# Side-chain replacements in a minibinder designed against 2-polyprenyl-6-hydroxyphenyl methylase/3-demethylubiquinone-9 3-methyltransferase

Target sequence: MISKNTICLWYDGTALDAATFYAQTFPDSDVGTVLRAPGDYPAGKQGDVLTVEFTVMGIPCLGLNGGSGVKHNEAFSFQVATDDQAETDRLWNAIVGNGGQENVCGWCKDKWGLSWQITPRVLTAAIANPDPAAAKRAFDAMMGMGKIDIAAIEAALKG

Starting binder sequence: SMTPREVWELLTPKQKMQTIAGMNIMAAVGYQLGSEEAFERAFDAFMDWWNRLARKVEEEARR

Predicted complex (target, then binder):
């Protein structure tokens, strides 16, 4: 059954490349149906990949090769929870190391400009620590990071 | 004093991103932990950081 709700993501000719990367990087992620342009259009030619159905961690998505006139920004992101430093490092390094870009506080951009939050569960729990002073220390430690360092978050909690 | 919108317009790109990320982690607490009390604690941590940033920006703007 086709989902009634699908995330549509804009690309400049690279939707299949992007979907393939996500399928190789994230669990429960796959590339589905690819449709080619039946004729020339403003952003491409007949026979070019126009749309790519894919999933990212079970979330249905549709990649559209709409051209260079629209760019991703931080108004949209995938927020991905991780369970340890190894998983955090793997996802972060895969995204940044494939032509992506580091950002702050666990944020990074992939090669195509889409934002990802690689957010260890330890960080989320630390910001919610019942001791307000500990939560503020964890929050401030996060503000000095790119990729999240779980050991540094745990150290900030202890003071 | 400056409104939050006026503060935002004076932030560096890095400070804007830190603000975005701080609000997003606060939201992640509420969503992932499913606890209003946990959300409120995360909100307080964000507001403490934001208020310190806003004071710094306001002081620099008066120079």
């Amino acid at each position: 059954m086709i989902s009634k709700n699908t995330i549509c993501l804009w690309y400049d000719g690279t939707a299949l490349d992007a979907a393939t990367f996500y399928a190789q990087t994230f669990p429960d992620s796959d590339v589905g149906t690819v449709l080619r342009a039946p004729g020339d259009y403003p952003a491409g030619k007949q026979g070019d990949v126009l749309t790519v159905e894919f999933t990212v961690m079970g979330i249905p998505c549709l990649g559209l090769n709409g051209g260079s006139g629209v760019k991703h920004n931080e108004a949209f992101s995938f927020q991905v929870a991780t369970d340890d430093q190894a998983e955090t490092d793997r996802l972060w390094n895969a995204i940044v190391g494939n032509g992506g870009q580091e950002n702050v506080c666990g944020w990074c951009k992939d090669k195509w400009g889409l934002s990802w939050q690689i957010t260890p569960r330890v960080l989320t729990a630390a910001i919610a620590n019942p001791d307000p002073a500990a939560a503020k220390r964890a929050f401030d430690a996060m503000m000095g990071m790119g990729k999240i360092d779980i050991a540094a978050i745990e150290a900030a909690l202890k003071g | 004093s400056m409104t939050p919108r006026e503060v935002w317009e004076l932030l560096t790109p890095k400070q804007k991103m830190q603000t975005i990320a701080g609000m997003n982690i606060m939201a992640a607490v509420g969503y992932q932990l499913g606890s209003e009390e946990a959300f409120e604690r995360a909100f307080d941590a964000f507001m403490d950081w934001w208020n310190r940033l806003a004071r710094k920006v306001e002081e620099e703007a008066r120079r």

The site on the target methyltransferase had two parts. Strands presented Gln79, Val104, Trp107 and Gln117, while helices presented the nonpolar Leu123, Ile127, Phe139, Met142 and Met143 alongside the charged Lys136 and Asp140. The binder met this surface with its second and third helices. It was 63 residues long, so every higher residue number below belongs to the target.

Nothing was measured in the laboratory; all structures and effects on binding were computed predictions.

## 1. W49R

The W49R variant was predicted to bind less strongly than the starting design, which remained the current lead. In binder helix 3, Trp49 had rested against target Phe139 and Met143. Arginine kept both contacts and added a salt bridge to Asp140, but the new charge pair apparently did not make up for removing a broad aromatic ring from a nonpolar patch.

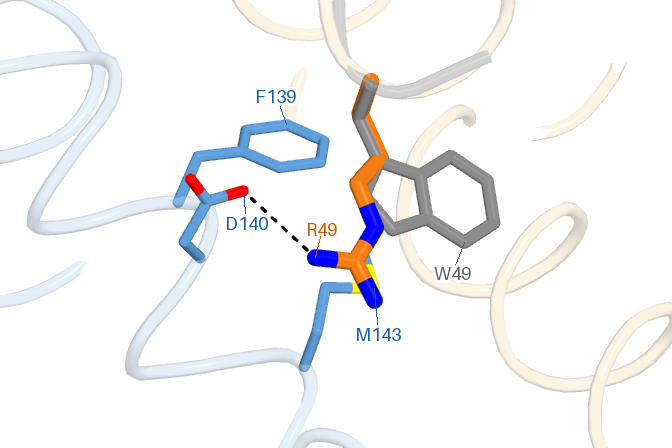
W49R is shown with the old side chain in gray, the new one in orange, and target Phe139, Asp140 and Met143 in blue. Throughout, dashed lines are the polar contacts of just the one model drawn; some don't hold up in repeat predictions, and the text doesn't count them.

## 2. Q18F/R41M

The binder was modified through Q18F/R41M, and its predicted affinity fell sharply. In helix 2, Phe18 reached target Val104 and Cys105 but lacked the hydrogen bond from Gln18 to the Met143 backbone. In helix 3, Met41 likewise gained Pro132 and gave up the bond from Arg41 to the Ala128 backbone. The backbone hydrogen bond between binder Asn24 and Gln79 also disappeared. Trading polar bonds for nonpolar contact may have caused the loss, though the two replacements were not separated. Neither was kept.

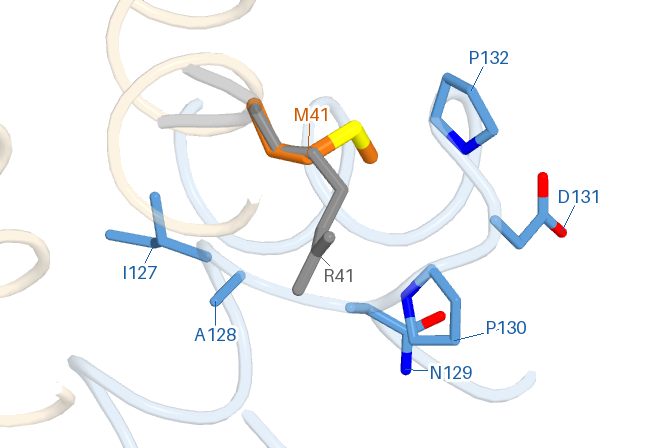
R41M is shown beside the target segment from Ile127 to Pro132.

## 3. A45V

For the A45V variant, the predicted affinity improved, and it became the current lead. Ala45, in helix 3, had touched only target Phe139. Valine also reached Ala135 and Lys136, and binder Val29 gained contact with Ala128. The branched side chain probably filled space against the target helix that alanine had left open.

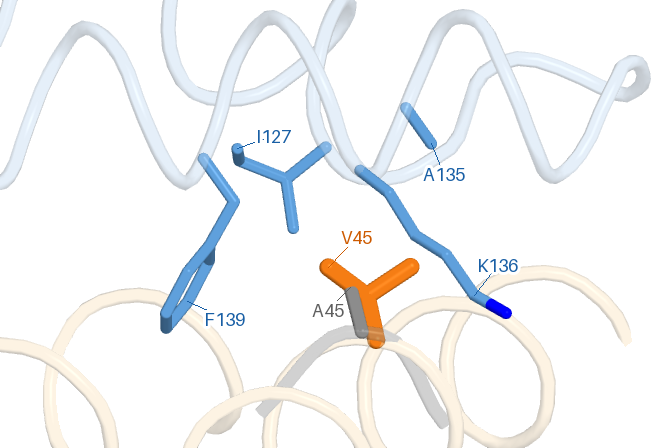
A45V is shown with target Ile127, Ala135, Lys136 and Phe139.

## 4. V7T

The V7T variant was expected to bind about as strongly as the current lead and was not adopted. Position 7 lay in helix 1, where neither valine nor the similarly shaped but more polar threonine made lasting contact with the target.

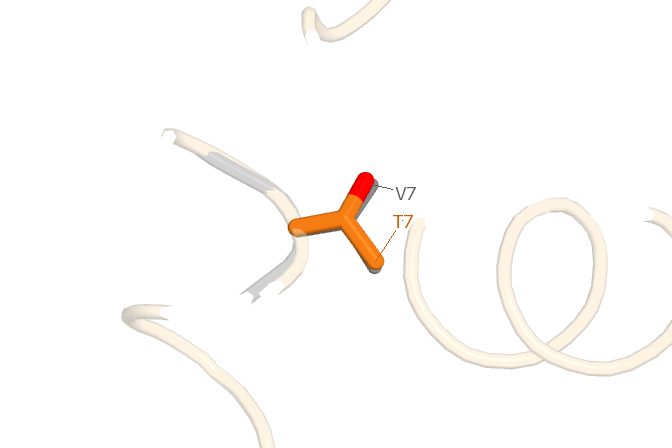
V7T is shown with no target residue near enough to draw.

## 5. N24S/D48N

With N24S/D48N introduced, the computed affinity held roughly steady, and the current lead was unchanged. In helix 2, Ser24 stayed against target Trp107 and made a backbone hydrogen bond to Gln79, but lost asparagine's bond to Gln117. In helix 3, neutral Asn48 gave up the salt bridge to Lys136.

Elsewhere, binder Gln32 gained a hydrogen bond to Thr124, while Lys14 parted from Val104 and Val45 from Lys136. Binder Arg52 now lay near the like-charged Lys136. The gains may have offset the losses, or the lost bonds may have contributed little.

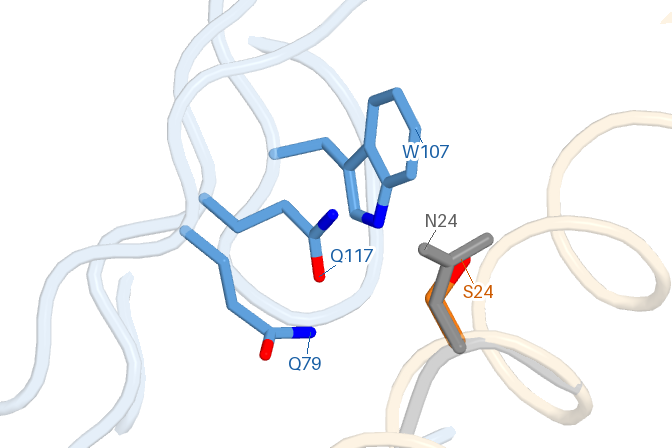
N24S is shown with target Gln79, Trp107 and Gln117.

## 6. G22I/I25T

For the G22I/I25T variant, the modelled affinity declined steeply, and both helix 2 replacements were discarded. Gly22 had only grazed target Phe139 and Met143, whereas isoleucine pressed against both and against Met142. Thr25 gained Ile127 but lost Thr124 and Phe139.

Helix 3 suffered too, as Phe46 left Phe139, and Val45 and Asp48 stopped packing against Lys136. Bulk at position 22 may have disturbed the fit, and a hydroxyl at position 25 may have been poorly suited to its nonpolar surroundings.

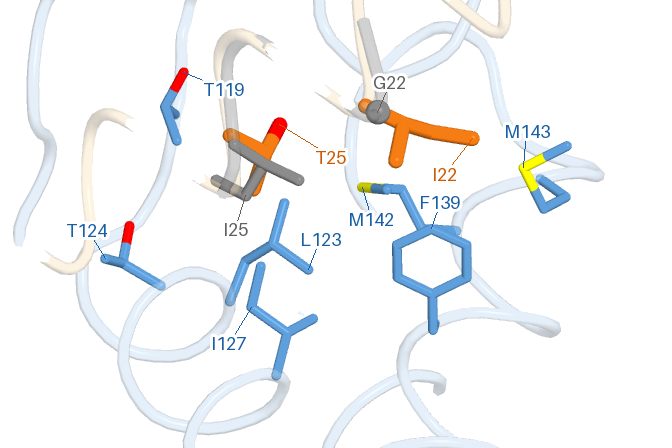
G22I and I25T are shown with target residues including Leu123, Ile127, Phe139, Met142 and Met143.

## 7. Q32N/V45A

The Q32N/V45A variant was predicted to bind less strongly and was set aside. In helix 2, Gln32 had leaned on target Thr124, which the shorter asparagine scarcely reached. Ala45 kept Lys136 and Phe139 but lost Ala135. Round 3 suggested that removing valine accounted for at least part of the decline, leaving the role of Q32N unresolved.

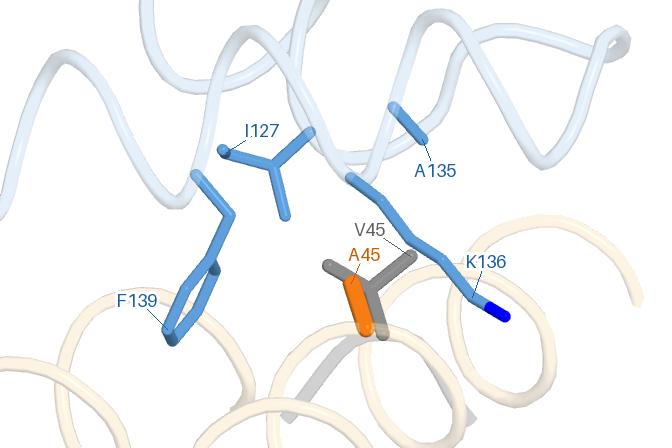
V45A is shown with target Ile127, Ala135, Lys136 and Phe139.

## 8. F46W

The binder was altered through F46W, and its predicted affinity stayed about level, so the current lead retained phenylalanine. Either ring at this helix 3 position lay against target Phe139, although binder Ile25 lost its own contact with that residue. The larger aromatic group seemed to be tolerated but found no new partner.

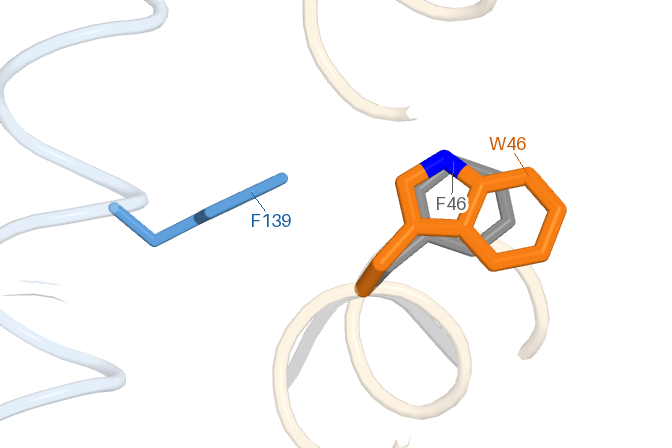
F46W is shown with target Phe139.

## 9. G22L

For the G22L variant, the computed affinity declined, and glycine was retained. Leucine made firmer contact with target Phe139, but other helix 2 contacts shifted: Ile25 exchanged Phe139 for Ile127, Val29 lost Ile127, and Gln32 lost Thr124. Binder Arg52 again approached the positive Lys136. Together with round 6, this suggested that a large side chain at position 22 hindered close seating of the helix.

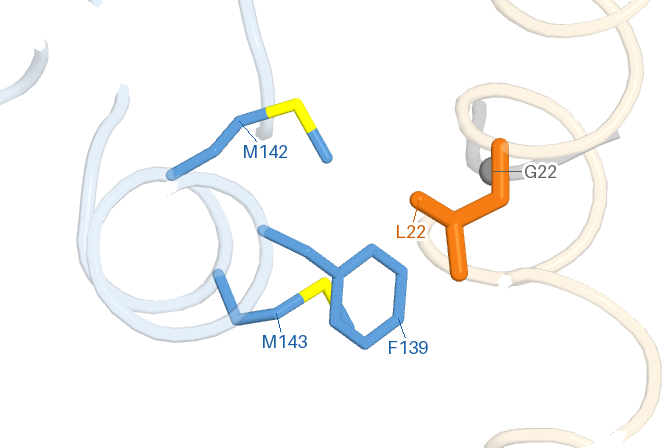
G22L is shown with target Phe139, Met142 and Met143.

## 10. A21L

The A21L variant was expected to bind far less strongly and was rejected. Ala21, in helix 2, had nestled against target Cys105 and Trp107. The variant could not be placed reliably on the target, so its contacts were unknown. A plausible inference was that a space suited to a methyl group could not accommodate leucine.

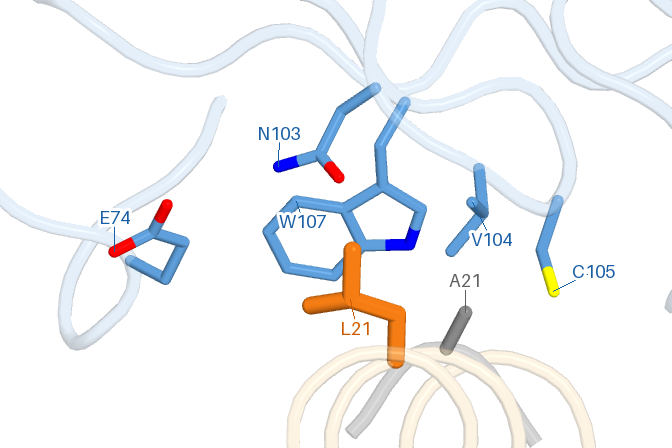
A21L is shown with target Glu74, Asn103, Val104, Cys105 and Trp107.

## 11. N24H/V45S

After the N24H/V45S replacements, the predicted affinity fell, and neither was carried forward. His24 still lay against target Trp107 and Gln117 but made no hydrogen bond to the latter. The small, polar Ser45 kept only Phe139, losing Ala135 and Lys136. Binder Ile25 and Ala42 gained Ile127, and Ile25 lost Phe139. Reduced packing at position 45 fitted rounds 3 and 7, although histidine may also have contributed.

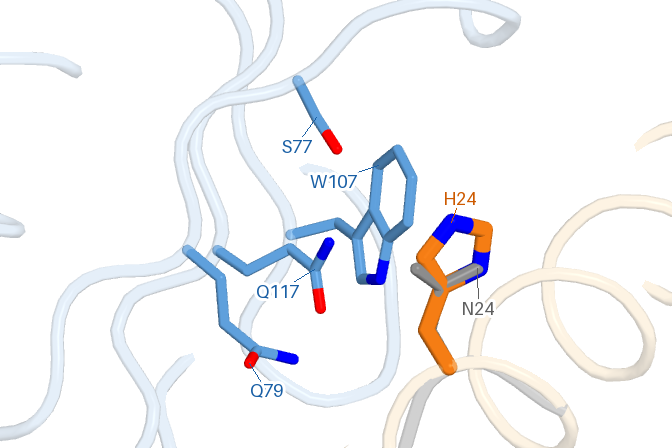
N24H is shown with target Ser77, Gln79, Trp107 and Gln117.

## 12. F46D

For the F46D variant, the modelled affinity declined greatly, and the current lead stood. Binder Phe46 had packed against target Phe139, whereas aspartate yielded no dependable arrangement of the complex. Since tryptophan had been tolerated, the position probably needed a large nonpolar surface, whether to cover Phe139 or to support the binder's own fold.

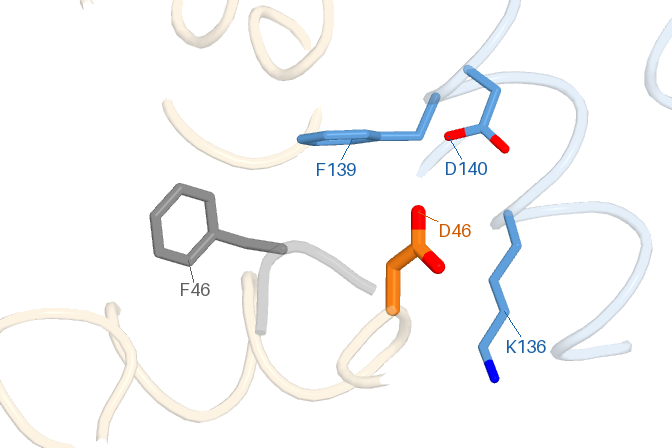
The F46D variant is laid onto the earlier design's pose, with target Lys136, Phe139 and Asp140.

## 13. I25M/R41K

The I25M/R41K variant was predicted to bind less strongly and was not kept. Met25 retained target Leu123, Thr124 and Met142 and exchanged Phe139 for Ile127. Lys41 preserved the positive charge but lost the hydrogen bond to the Ala128 backbone and only brushed Pro130. Binder Val29 also lost Ala128, while Val45 gained Ile127. Lysine's shorter reach or methionine's flexibility could each have been responsible.

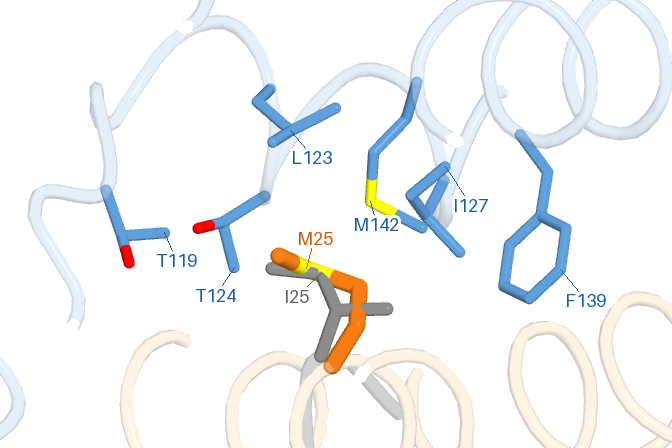
I25M is shown with target residues including Leu123, Thr124, Ile127, Phe139 and Met142.

## 14. I25L/L33V

The binder was modified through I25L/L33V, and its predicted affinity rose, so both replacements joined A45V in the current lead. Leu25 kept target Leu123, Thr124 and Met142 and touched Ile127 in place of Phe139. Further along helix 2, Leu33 had only skimmed Thr124 and Ala128, and valine made no persistent contact.

Binder Tyr31 gained a hydrogen bond to Gln79, and Ala42 settled against Ile127. These additions suggested a better overall fit, although this round alone could not assign it to either replacement.

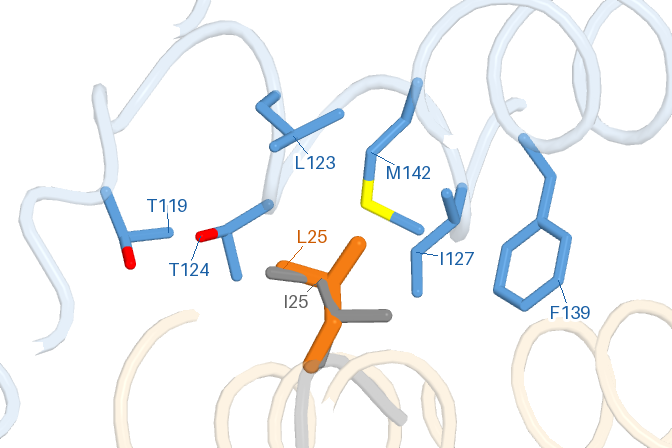
I25L is shown with target residues including Leu123, Thr124, Ile127, Phe139 and Met142.

## 15. L25I/V29A

For the L25I/V29A variant, the computed affinity declined sharply, and the pair was discarded. Ile25 touched all of leucine's partners as well as target Phe139. One helical turn away, Ala29 kept Ile127 but lost Thr124 and Ala128. Binder Asn24 and Tyr31 both lost their hydrogen bonds to Gln79, so the cost may have extended to the target's strands.

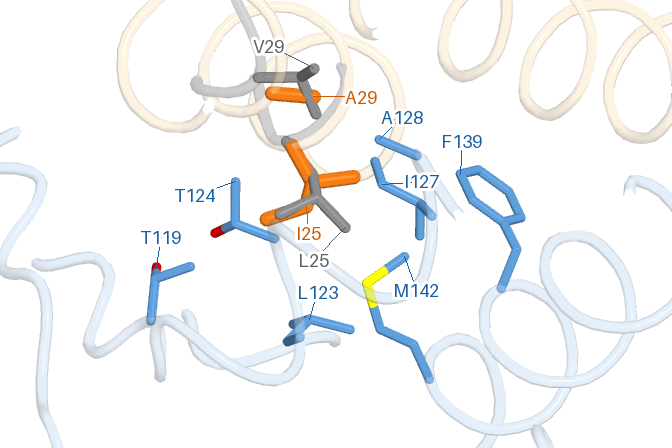
L25I and V29A are shown with target residues including Leu123, Thr124, Ile127, Ala128 and Phe139.

## 16. V29A

The V29A variant was expected to bind less strongly, and valine stayed. Alanine again touched only target Ile127, suggesting that valine's extra methyl groups provided useful packing against Thr124 and Ala128. The bonds to Gln79 survived, and the decline was smaller than in round 15, which implied that L25I had added to that loss.

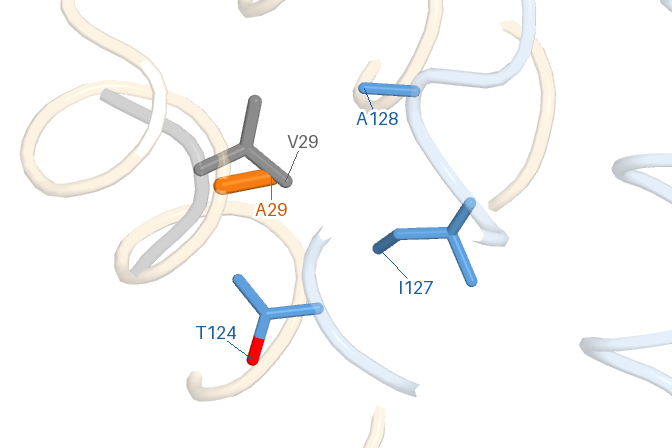
V29A is shown with target Thr124, Ile127 and Ala128.

## 17. Q15E

With Q15E introduced, the modelled affinity held about steady, and the replacement was not adopted. Although position 15 belonged to helix 2, neither side chain engaged the target consistently, so the added negative charge had no evident partner there.

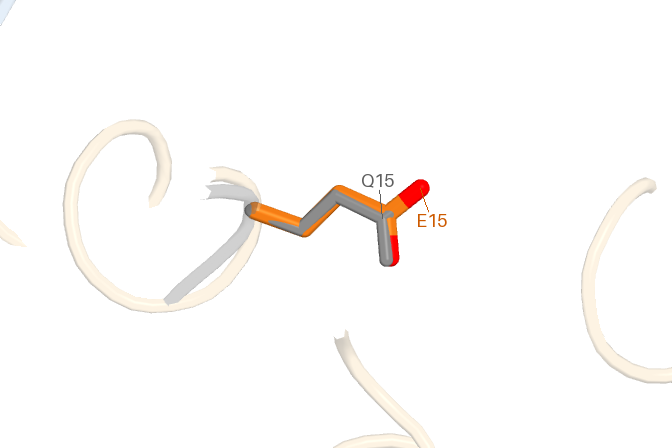
Q15E is shown with no target residue near enough to draw.

## 18. L25I

For the L25I variant, the predicted affinity declined, and leucine was retained. Isoleucine regained target Phe139 at the expense of Ile127, and binder Ala42 also lost Ile127. Because Val33 was present in both designs, this comparison isolated a benefit of Leu25. Leucine branches further from the backbone than isoleucine, which may have suited both this nonpolar patch and the binder's helix.

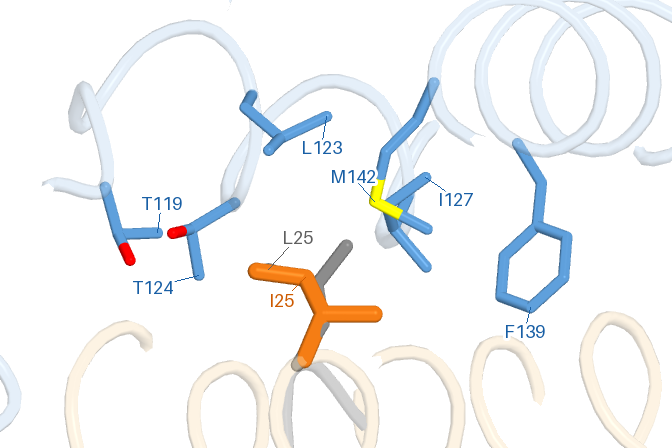
L25I is shown with target residues including Leu123, Thr124, Ile127, Phe139 and Met142.

## The final design and the target's preferences

The best design was A45V/I25L/L33V, from round 14. It had a confidently modelled interface and was predicted to bind far more strongly than the starting design.

Final binder sequence: SMTPREVWELLTPKQKMQTIAGMNLMAAVGYQVGSEEAFERAFDVFMDWWNRLARKVEEEARR

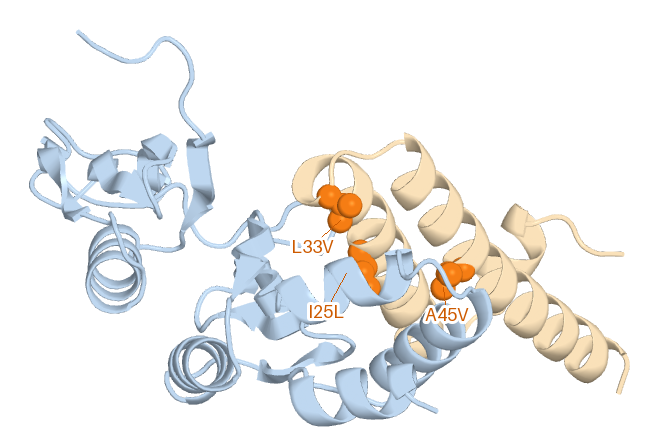
The final complex is shown with the target in pale blue, the binder in pale orange, and the side chains from I25L, L33V and A45V as orange spheres.

The predictions favored closely fitted nonpolar side chains against the target's helices: leucine at binder position 25, among Leu123, Ile127 and Met142, and valine rather than alanine at 29 and 45. Beside target Phe139, they favored phenylalanine or tryptophan at 46 and tryptophan at 49. Small residues were preferred at Ala21, facing Trp107, and at Gly22, facing Phe139 and Met143.

The favored design also kept hydrogen bonds from binder Gln18 and Arg41 to the target backbone, although neither residue was replaced alone. Positions 7 and 15 tolerated the changes tried, as did 24 and 48 when changed together. The predictions argued against bulk at 21 or 22, smaller side chains at 29 or 45, and charged residues in place of the rings at 46 or 49, even when a new salt bridge formed.